Engineering an antibody Fv against the iron-sulfur subunit of a bacterial cytochrome b/b6 complex

Target, the iron-sulfur cluster-binding subunit: MQASTRRTFLGYCLGAIALAGGAAATYPVFRYLAPQGESNSGSKVTFPETEIPPDGAKFFDFHGTTGVVVKTRAGGLMALSAVCTHLGCIVQWEKEKQDFLCPCHGGRFSADGSVLSGPPPKPLARLPLAVENGIVTIG

Starting Fv: VH: EVQLQQSGPELVKPGASVKMSCKASGYTFTDDEMHWNKQSHGKSLEWIGYIYPFFGITGYNHKFKGKATLTVDKSSSTAYMDVRTLTSEDSAVYYCGRYYFTGIDYWGQGTTLTVSS VL: DVLMTQTPLSLPVSLGDQASISCRSSQTLQLSDDMNLLEWYLQKPGQSPKLLIYKASNRFSGVPDRFSGSGSGTDFTLKISRVEAEDLGVYYCFQDLQLPLTFGGGTKLEIK

Residues are numbered sequentially along each chain. Binder residues are marked VH or VL, and unmarked residues belong to the target. All structures and binding effects described here were computed, and none was measured.

The site centered on the target loop from Lys122 to Pro128. There VH Asp31 formed a salt bridge with Lys122 and VH Glu33 with Arg126, while aromatic VH side chains lay along the loop. On one flank, VH Ile57 rested against Phe62 and His63. On the other, VL Leu31 sat among Gly76, Met78, Ala111 and Asp112, and VL Lys55 paired with Asp112. Each trial mutated the best design so far, called the template.

Trial 1. As for VH D31N with VL L31A, the binder ended up with far worse predicted binding. No reliable pose emerged, so only the old contacts offered an explanation. Asparagine removed the charge facing Lys122, and alanine removed most of the side chain lying against Met78 and Ala111. Either loss could have been responsible.

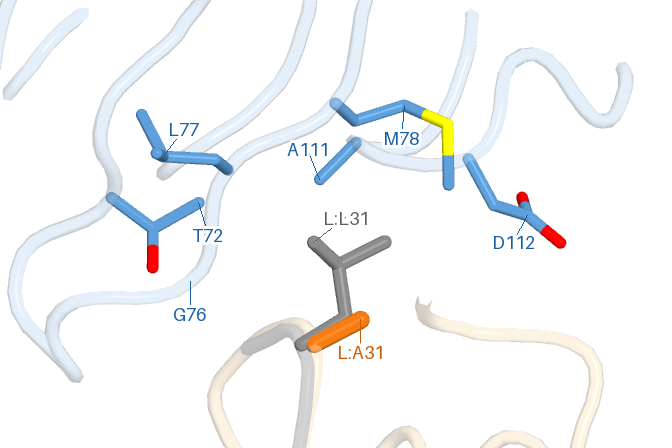
VL L31A, overlaid on the earlier pose near Thr72, Met78, Ala111 and Asp112, with the old side chain gray, the new one orange and target residues blue. Dashes in these pictures mark polar contacts in a single prediction; the description keeps to bonds found in a majority of the models.

Trial 2. The likely effect of VH Y50I with VH Y52F was that predicted binding became neither stronger nor weaker. In CDR-H2, isoleucine gave up the tyrosine's hydrogen bond to the Arg126 backbone and its contact with Pro128. The ring at VH position 52 moved from Ala125 onto Arg126, Leu127 and Pro128, perhaps compensating. The template was kept.

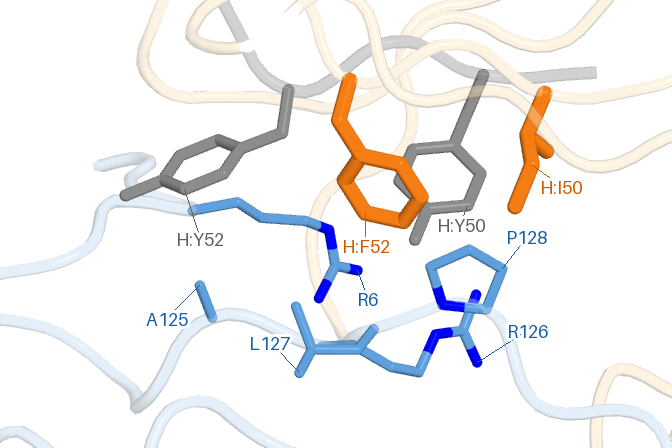
VH Y50I and Y52F beside Ala125, Arg126, Leu127 and Pro128.

Trial 3. The complex bearing VH Y100W and VL M35A was predicted to be looser than the template's. Tryptophan did not keep the tyrosine's contact with Pro123, and alanine did not reach Asp112 as methionine had. Aromatic rings often stack well on proline, but the larger ring apparently fitted poorly here.

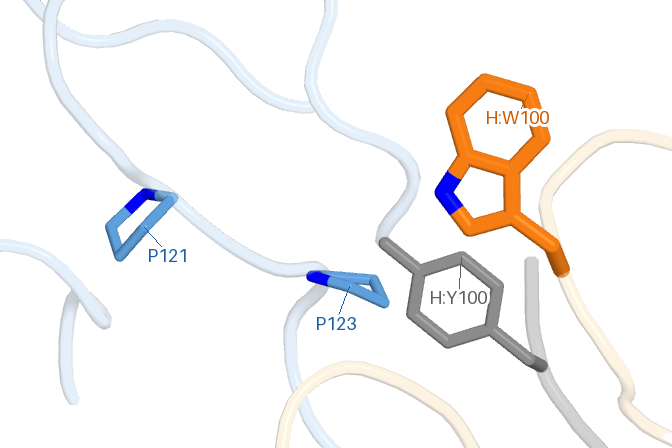
VH Y100W near Pro121 and Pro123.

Trial 4. As a variant of the template, VH Y99Q with VH F101Y was a stronger predicted binder. In CDR-H3, glutamine only grazed Arg126, where tyrosine had leaned on it, and the new VH Tyr101 retained the contact with Ser114. VL Asp96 gained a salt bridge with Arg126, possibly because removing a bulky ring let the charges meet. Both mutations entered the template.

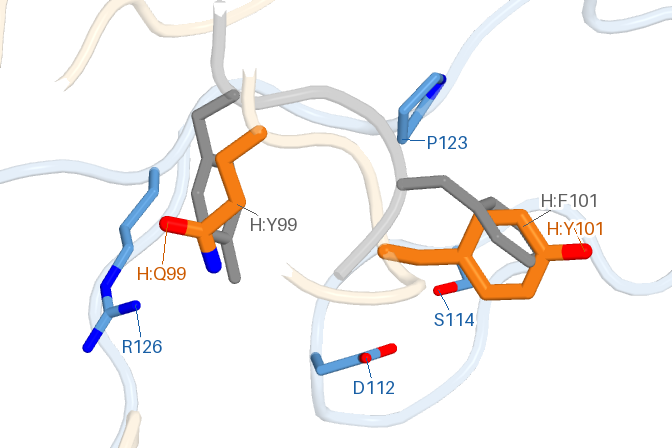
VH Y99Q and F101Y with Asp112, Ser114, Pro123 and Arg126.

Trial 5. For the variant carrying VH E33Q and VH Y52F, the computed verdict was a greatly improved binder. The CDR-H1 glutamate had by now almost lost touch with Arg126. Glutamine, whose amide can donate a hydrogen bond, engaged the Arg126 backbone and lay against Pro128, while VH Phe52 stayed on Ala125. The pose shifted: VH Phe55 reached Leu127, VL Leu99 made a backbone-to-backbone hydrogen bond with Leu129, and VH Lys65 moved away from the like-charged Lys44. Neither mutation was tested alone, and both were carried forward.

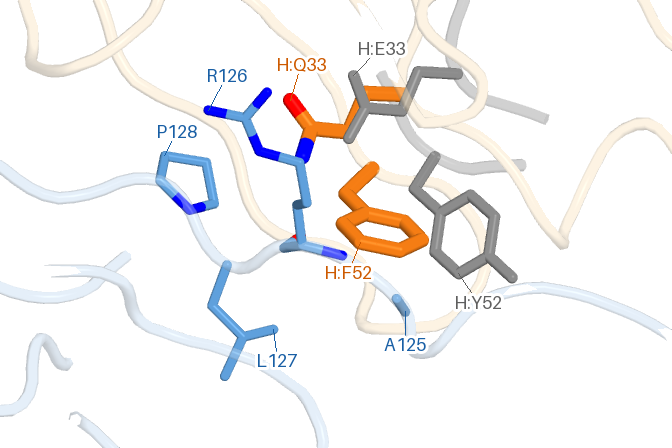
VH E33Q and Y52F along Ala125, Arg126, Leu127 and Pro128.

Trial 6. With VH D31P and VH F55L in place, the modelled binder fell far short of the template. Proline touched Lys122 but could not form the salt bridge. In CDR-H2, phenylalanine had covered Phe62, Thr65 and Leu127, whereas leucine merely brushed Thr65. A charge pair and a largely hydrophobic contact were thus lost together.

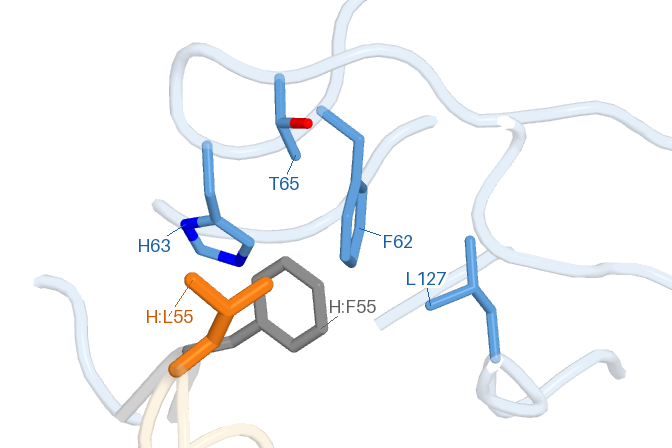
VH F55L near Phe62, His63, Thr65 and Leu127.

Trial 7. As for VH Y50D with VH Y100F, predicted binding ended up far worse. VH Tyr50 had rested on Pro128 and Gly139, but the short, charged aspartate scarcely reached Pro128. Phenylalanine kept only a trace of the Pro123 contact. VH Phe55 also left Phe62 and Leu127, suggesting that the disturbance spread beyond the mutated positions.

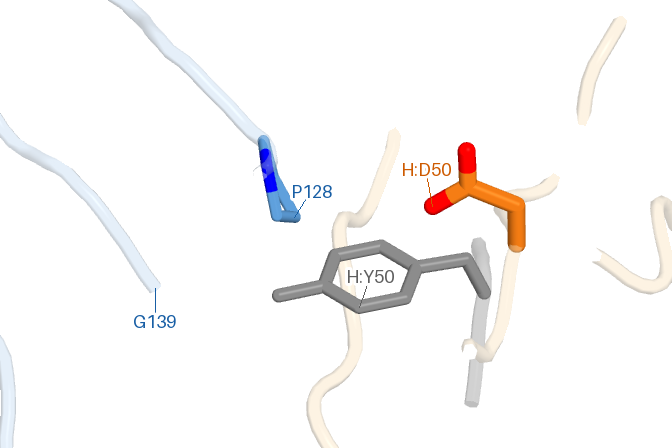
VH Y50D beside Pro128 and Gly139.

Trial 8. The expected effect of VH Q33I with VH Q99T was weaker binding. Isoleucine preserved the packing against Pro128, but its side chain could not hydrogen-bond to the Arg126 backbone. Threonine lost only a marginal contact with Arg126. The missing hydrogen bond seemed the likelier cause, although the two effects were not separated.

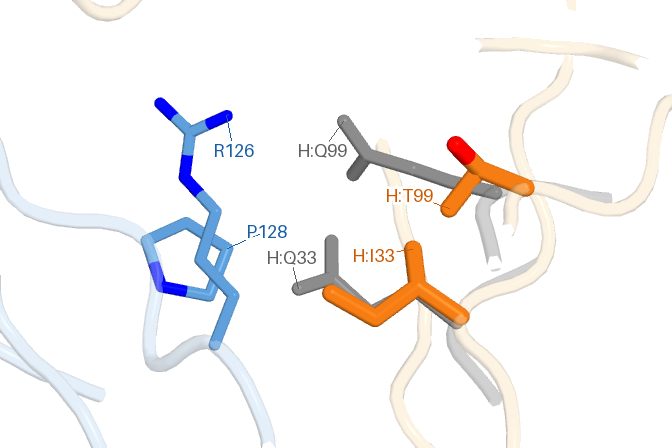
VH Q33I and Q99T near Arg126 and Pro128, with the old binder overlaid on the new pose.

Trial 9. The complex bearing VH D31Q and VL M35T was computed to be far looser than the template's. The variant could not be placed on the target with confidence, so its contacts were unknown. Glutamine lacked the charge that had paired with Lys122, and threonine may have been too short to replace methionine against Asp112.

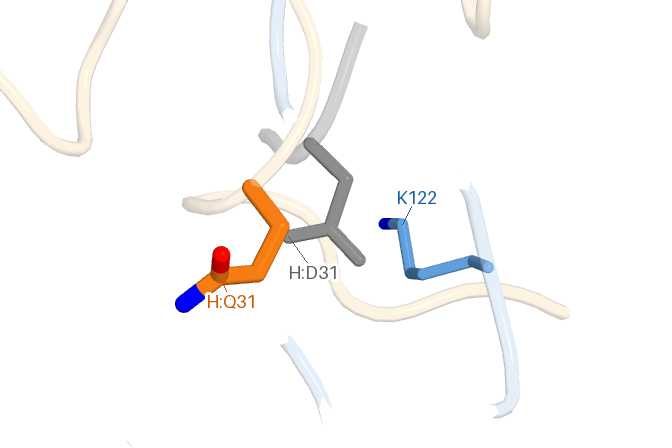
VH D31Q with Lys122.

Trial 10. As a variant of the template, VH Q33E with VH F55G was a much weaker predicted binder. Glutamate traded the backbone hydrogen bond and Pro128 contact for a salt bridge with Arg126. Glycine left Phe62, Thr65 and Leu127 without their aromatic partner, and in the shifted pose VH Ile57 lost Phe62 and His63. The restored charge pair apparently could not offset these losses.

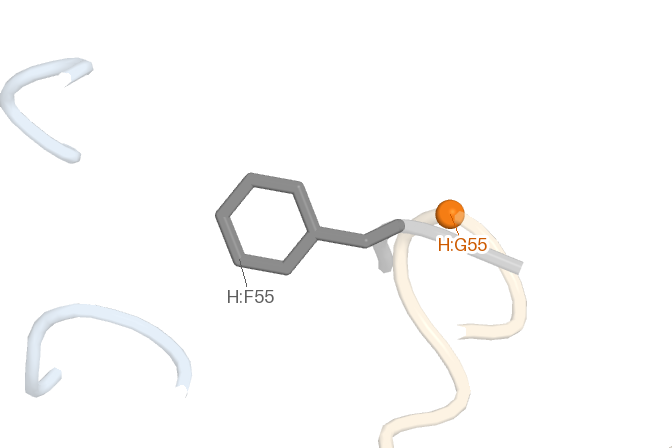
VH F55G, with the old binder overlaid on the new pose and no target residue close enough to draw.

Trial 11. For the variant carrying VH Q33M and VH F55E, the computed verdict was a severely impaired binder. Methionine lay against Arg126 without glutamine's hydrogen bond. Glutamate left the phenylalanine's patch and only skimmed Ser81 and Ala125, and the pose shifted. A carboxylate was probably ill suited to that mostly nonpolar surface.

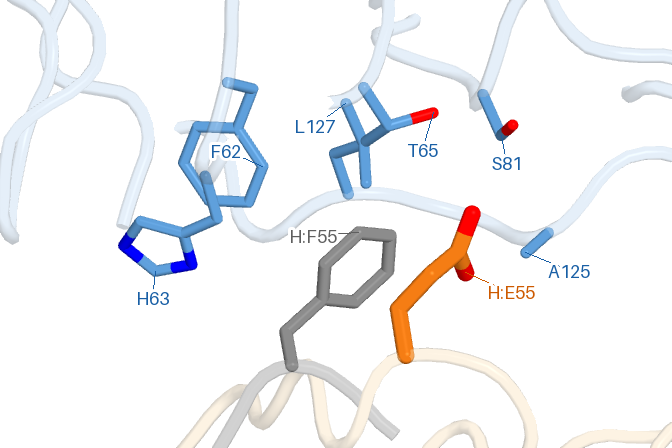
VH F55E with Phe62, Thr65, Ser81, Ala125 and Leu127.

Trial 12. With VH D31E and VL K55S in place, the binder was predicted to underperform the template. Glutamate kept the salt bridge to Lys122, and VH Asp32 joined it. In CDR-L2, however, serine lost the lysine's salt bridge to Asp112 and hydrogen bond to Ser114, while VL Leu31 slipped off Ala111 and Asp112. The contacts suggested, without proving, that the cost arose in VL.

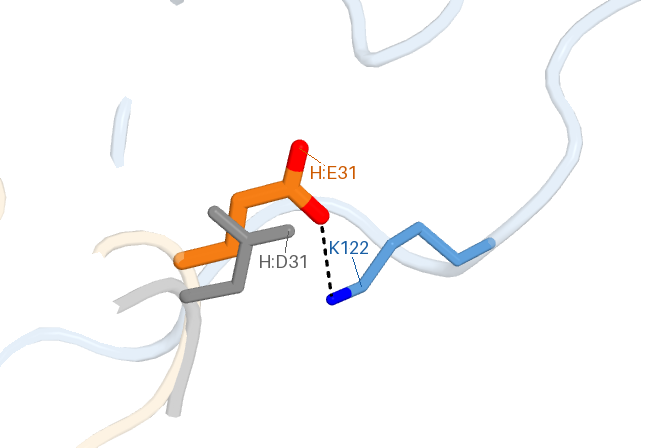
VH D31E with Lys122.

Trial 13. As for VH F52P with VL L97F, the binder ended up far worse in predicted affinity. Proline gave up the ring's contact with Ala125 and hardly met Arg126, while VH Gln33 lost its hold on Arg126 and Pro128. Proline's constrained backbone may have distorted CDR-H2. In CDR-L3, phenylalanine made only glancing contacts, as leucine had.

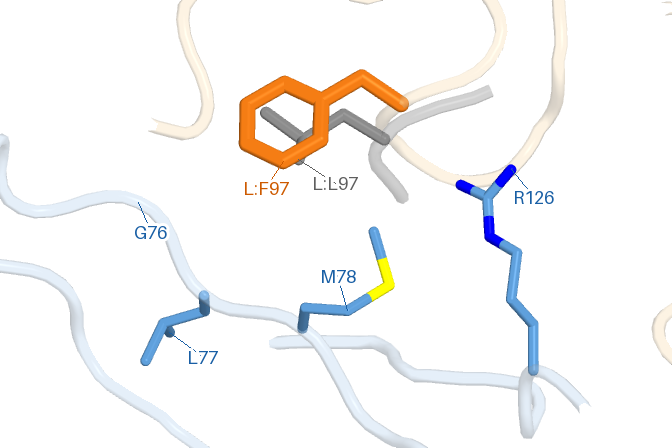
VL L97F near Gly76, Leu77, Met78 and Arg126.

Trial 14. The expected effect of VH F52L with VL L31H was much weaker binding. VH Leu52 met Phe62 and Pro128 instead of Ala125. Histidine kept the backbone hydrogen bond to Thr72 and most of the old packing, though not Ala111, and may have been too polar for this pocket. The Lys122 salt bridge and the Leu129 backbone hydrogen bond also disappeared, suggesting a poorer fit across the interface.

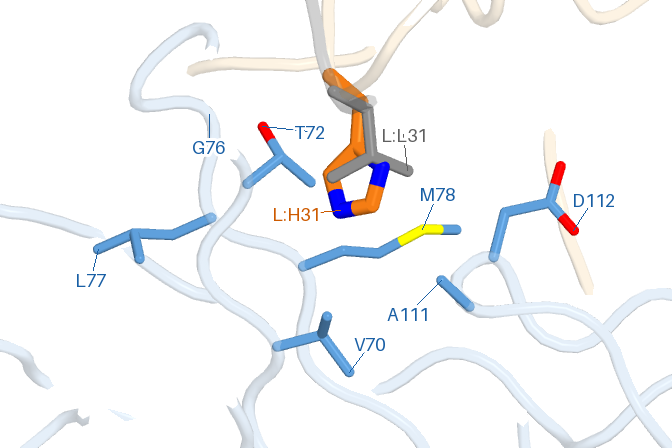
VL L31H among Thr72, Gly76, Leu77, Met78, Ala111 and Asp112.

The best design overall came from trial 5 and carried VH E33Q, Y52F, Y99Q and F101Y, with VL unchanged. It was predicted to bind far better than the starting Fv, and its interface was modelled with confidence.

Final Fv: VH: EVQLQQSGPELVKPGASVKMSCKASGYTFTDDQMHWNKQSHGKSLEWIGYIFPFFGITGYNHKFKGKATLTVDKSSSTAYMDVRTLTSEDSAVYYCGRQYYTGIDYWGQGTTLTVSS VL: DVLMTQTPLSLPVSLGDQASISCRSSQTLQLSDDMNLLEWYLQKPGQSPKLLIYKASNRFSGVPDRFSGSGSGTDFTLKISRVEAEDLGVYYCFQDLQLPLTFGGGTKLEIK

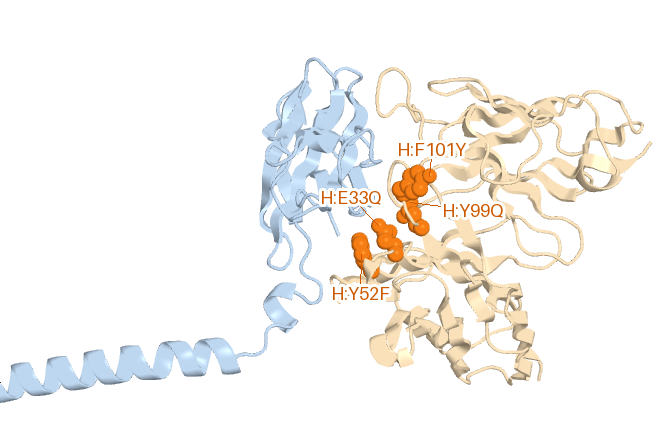
The final complex, with the target pale blue, the binder pale orange and the side chains that differ from the start as orange spheres.

Because mutations came in pairs, preferences at single positions remain inferences. At the center of the site, the predictions favored hydrogen bonds to the target backbone, from a glutamine side chain at VH 33 to Arg126 and from the VL Leu99 backbone to Leu129. The charge of Arg126 was met by VL Asp96, an arrangement that appeared with glutamine at VH 99 and tyrosine at VH 101.

Around this center, the predictions favored aromatic rings: VH Tyr50 on Pro128, VH Phe52 on Ala125, VH Phe55 on Phe62 and Leu127, and VH Tyr100 and VH Tyr101 on Pro123. At the edges, they favored an acid at VH 31 for Lys122, lysine at VL 55 and methionine at VL 35 for Asp112, and leucine at VL 31 for the pocket by Met78. The changes to avoid were neutralizing either edge charge, replacing the amide at VH 33, putting an acid at VH 50 or VH 55, removing the ring at VH 52 or VH 55, and shortening the hydrophobic side chains at VL 31 and VL 35.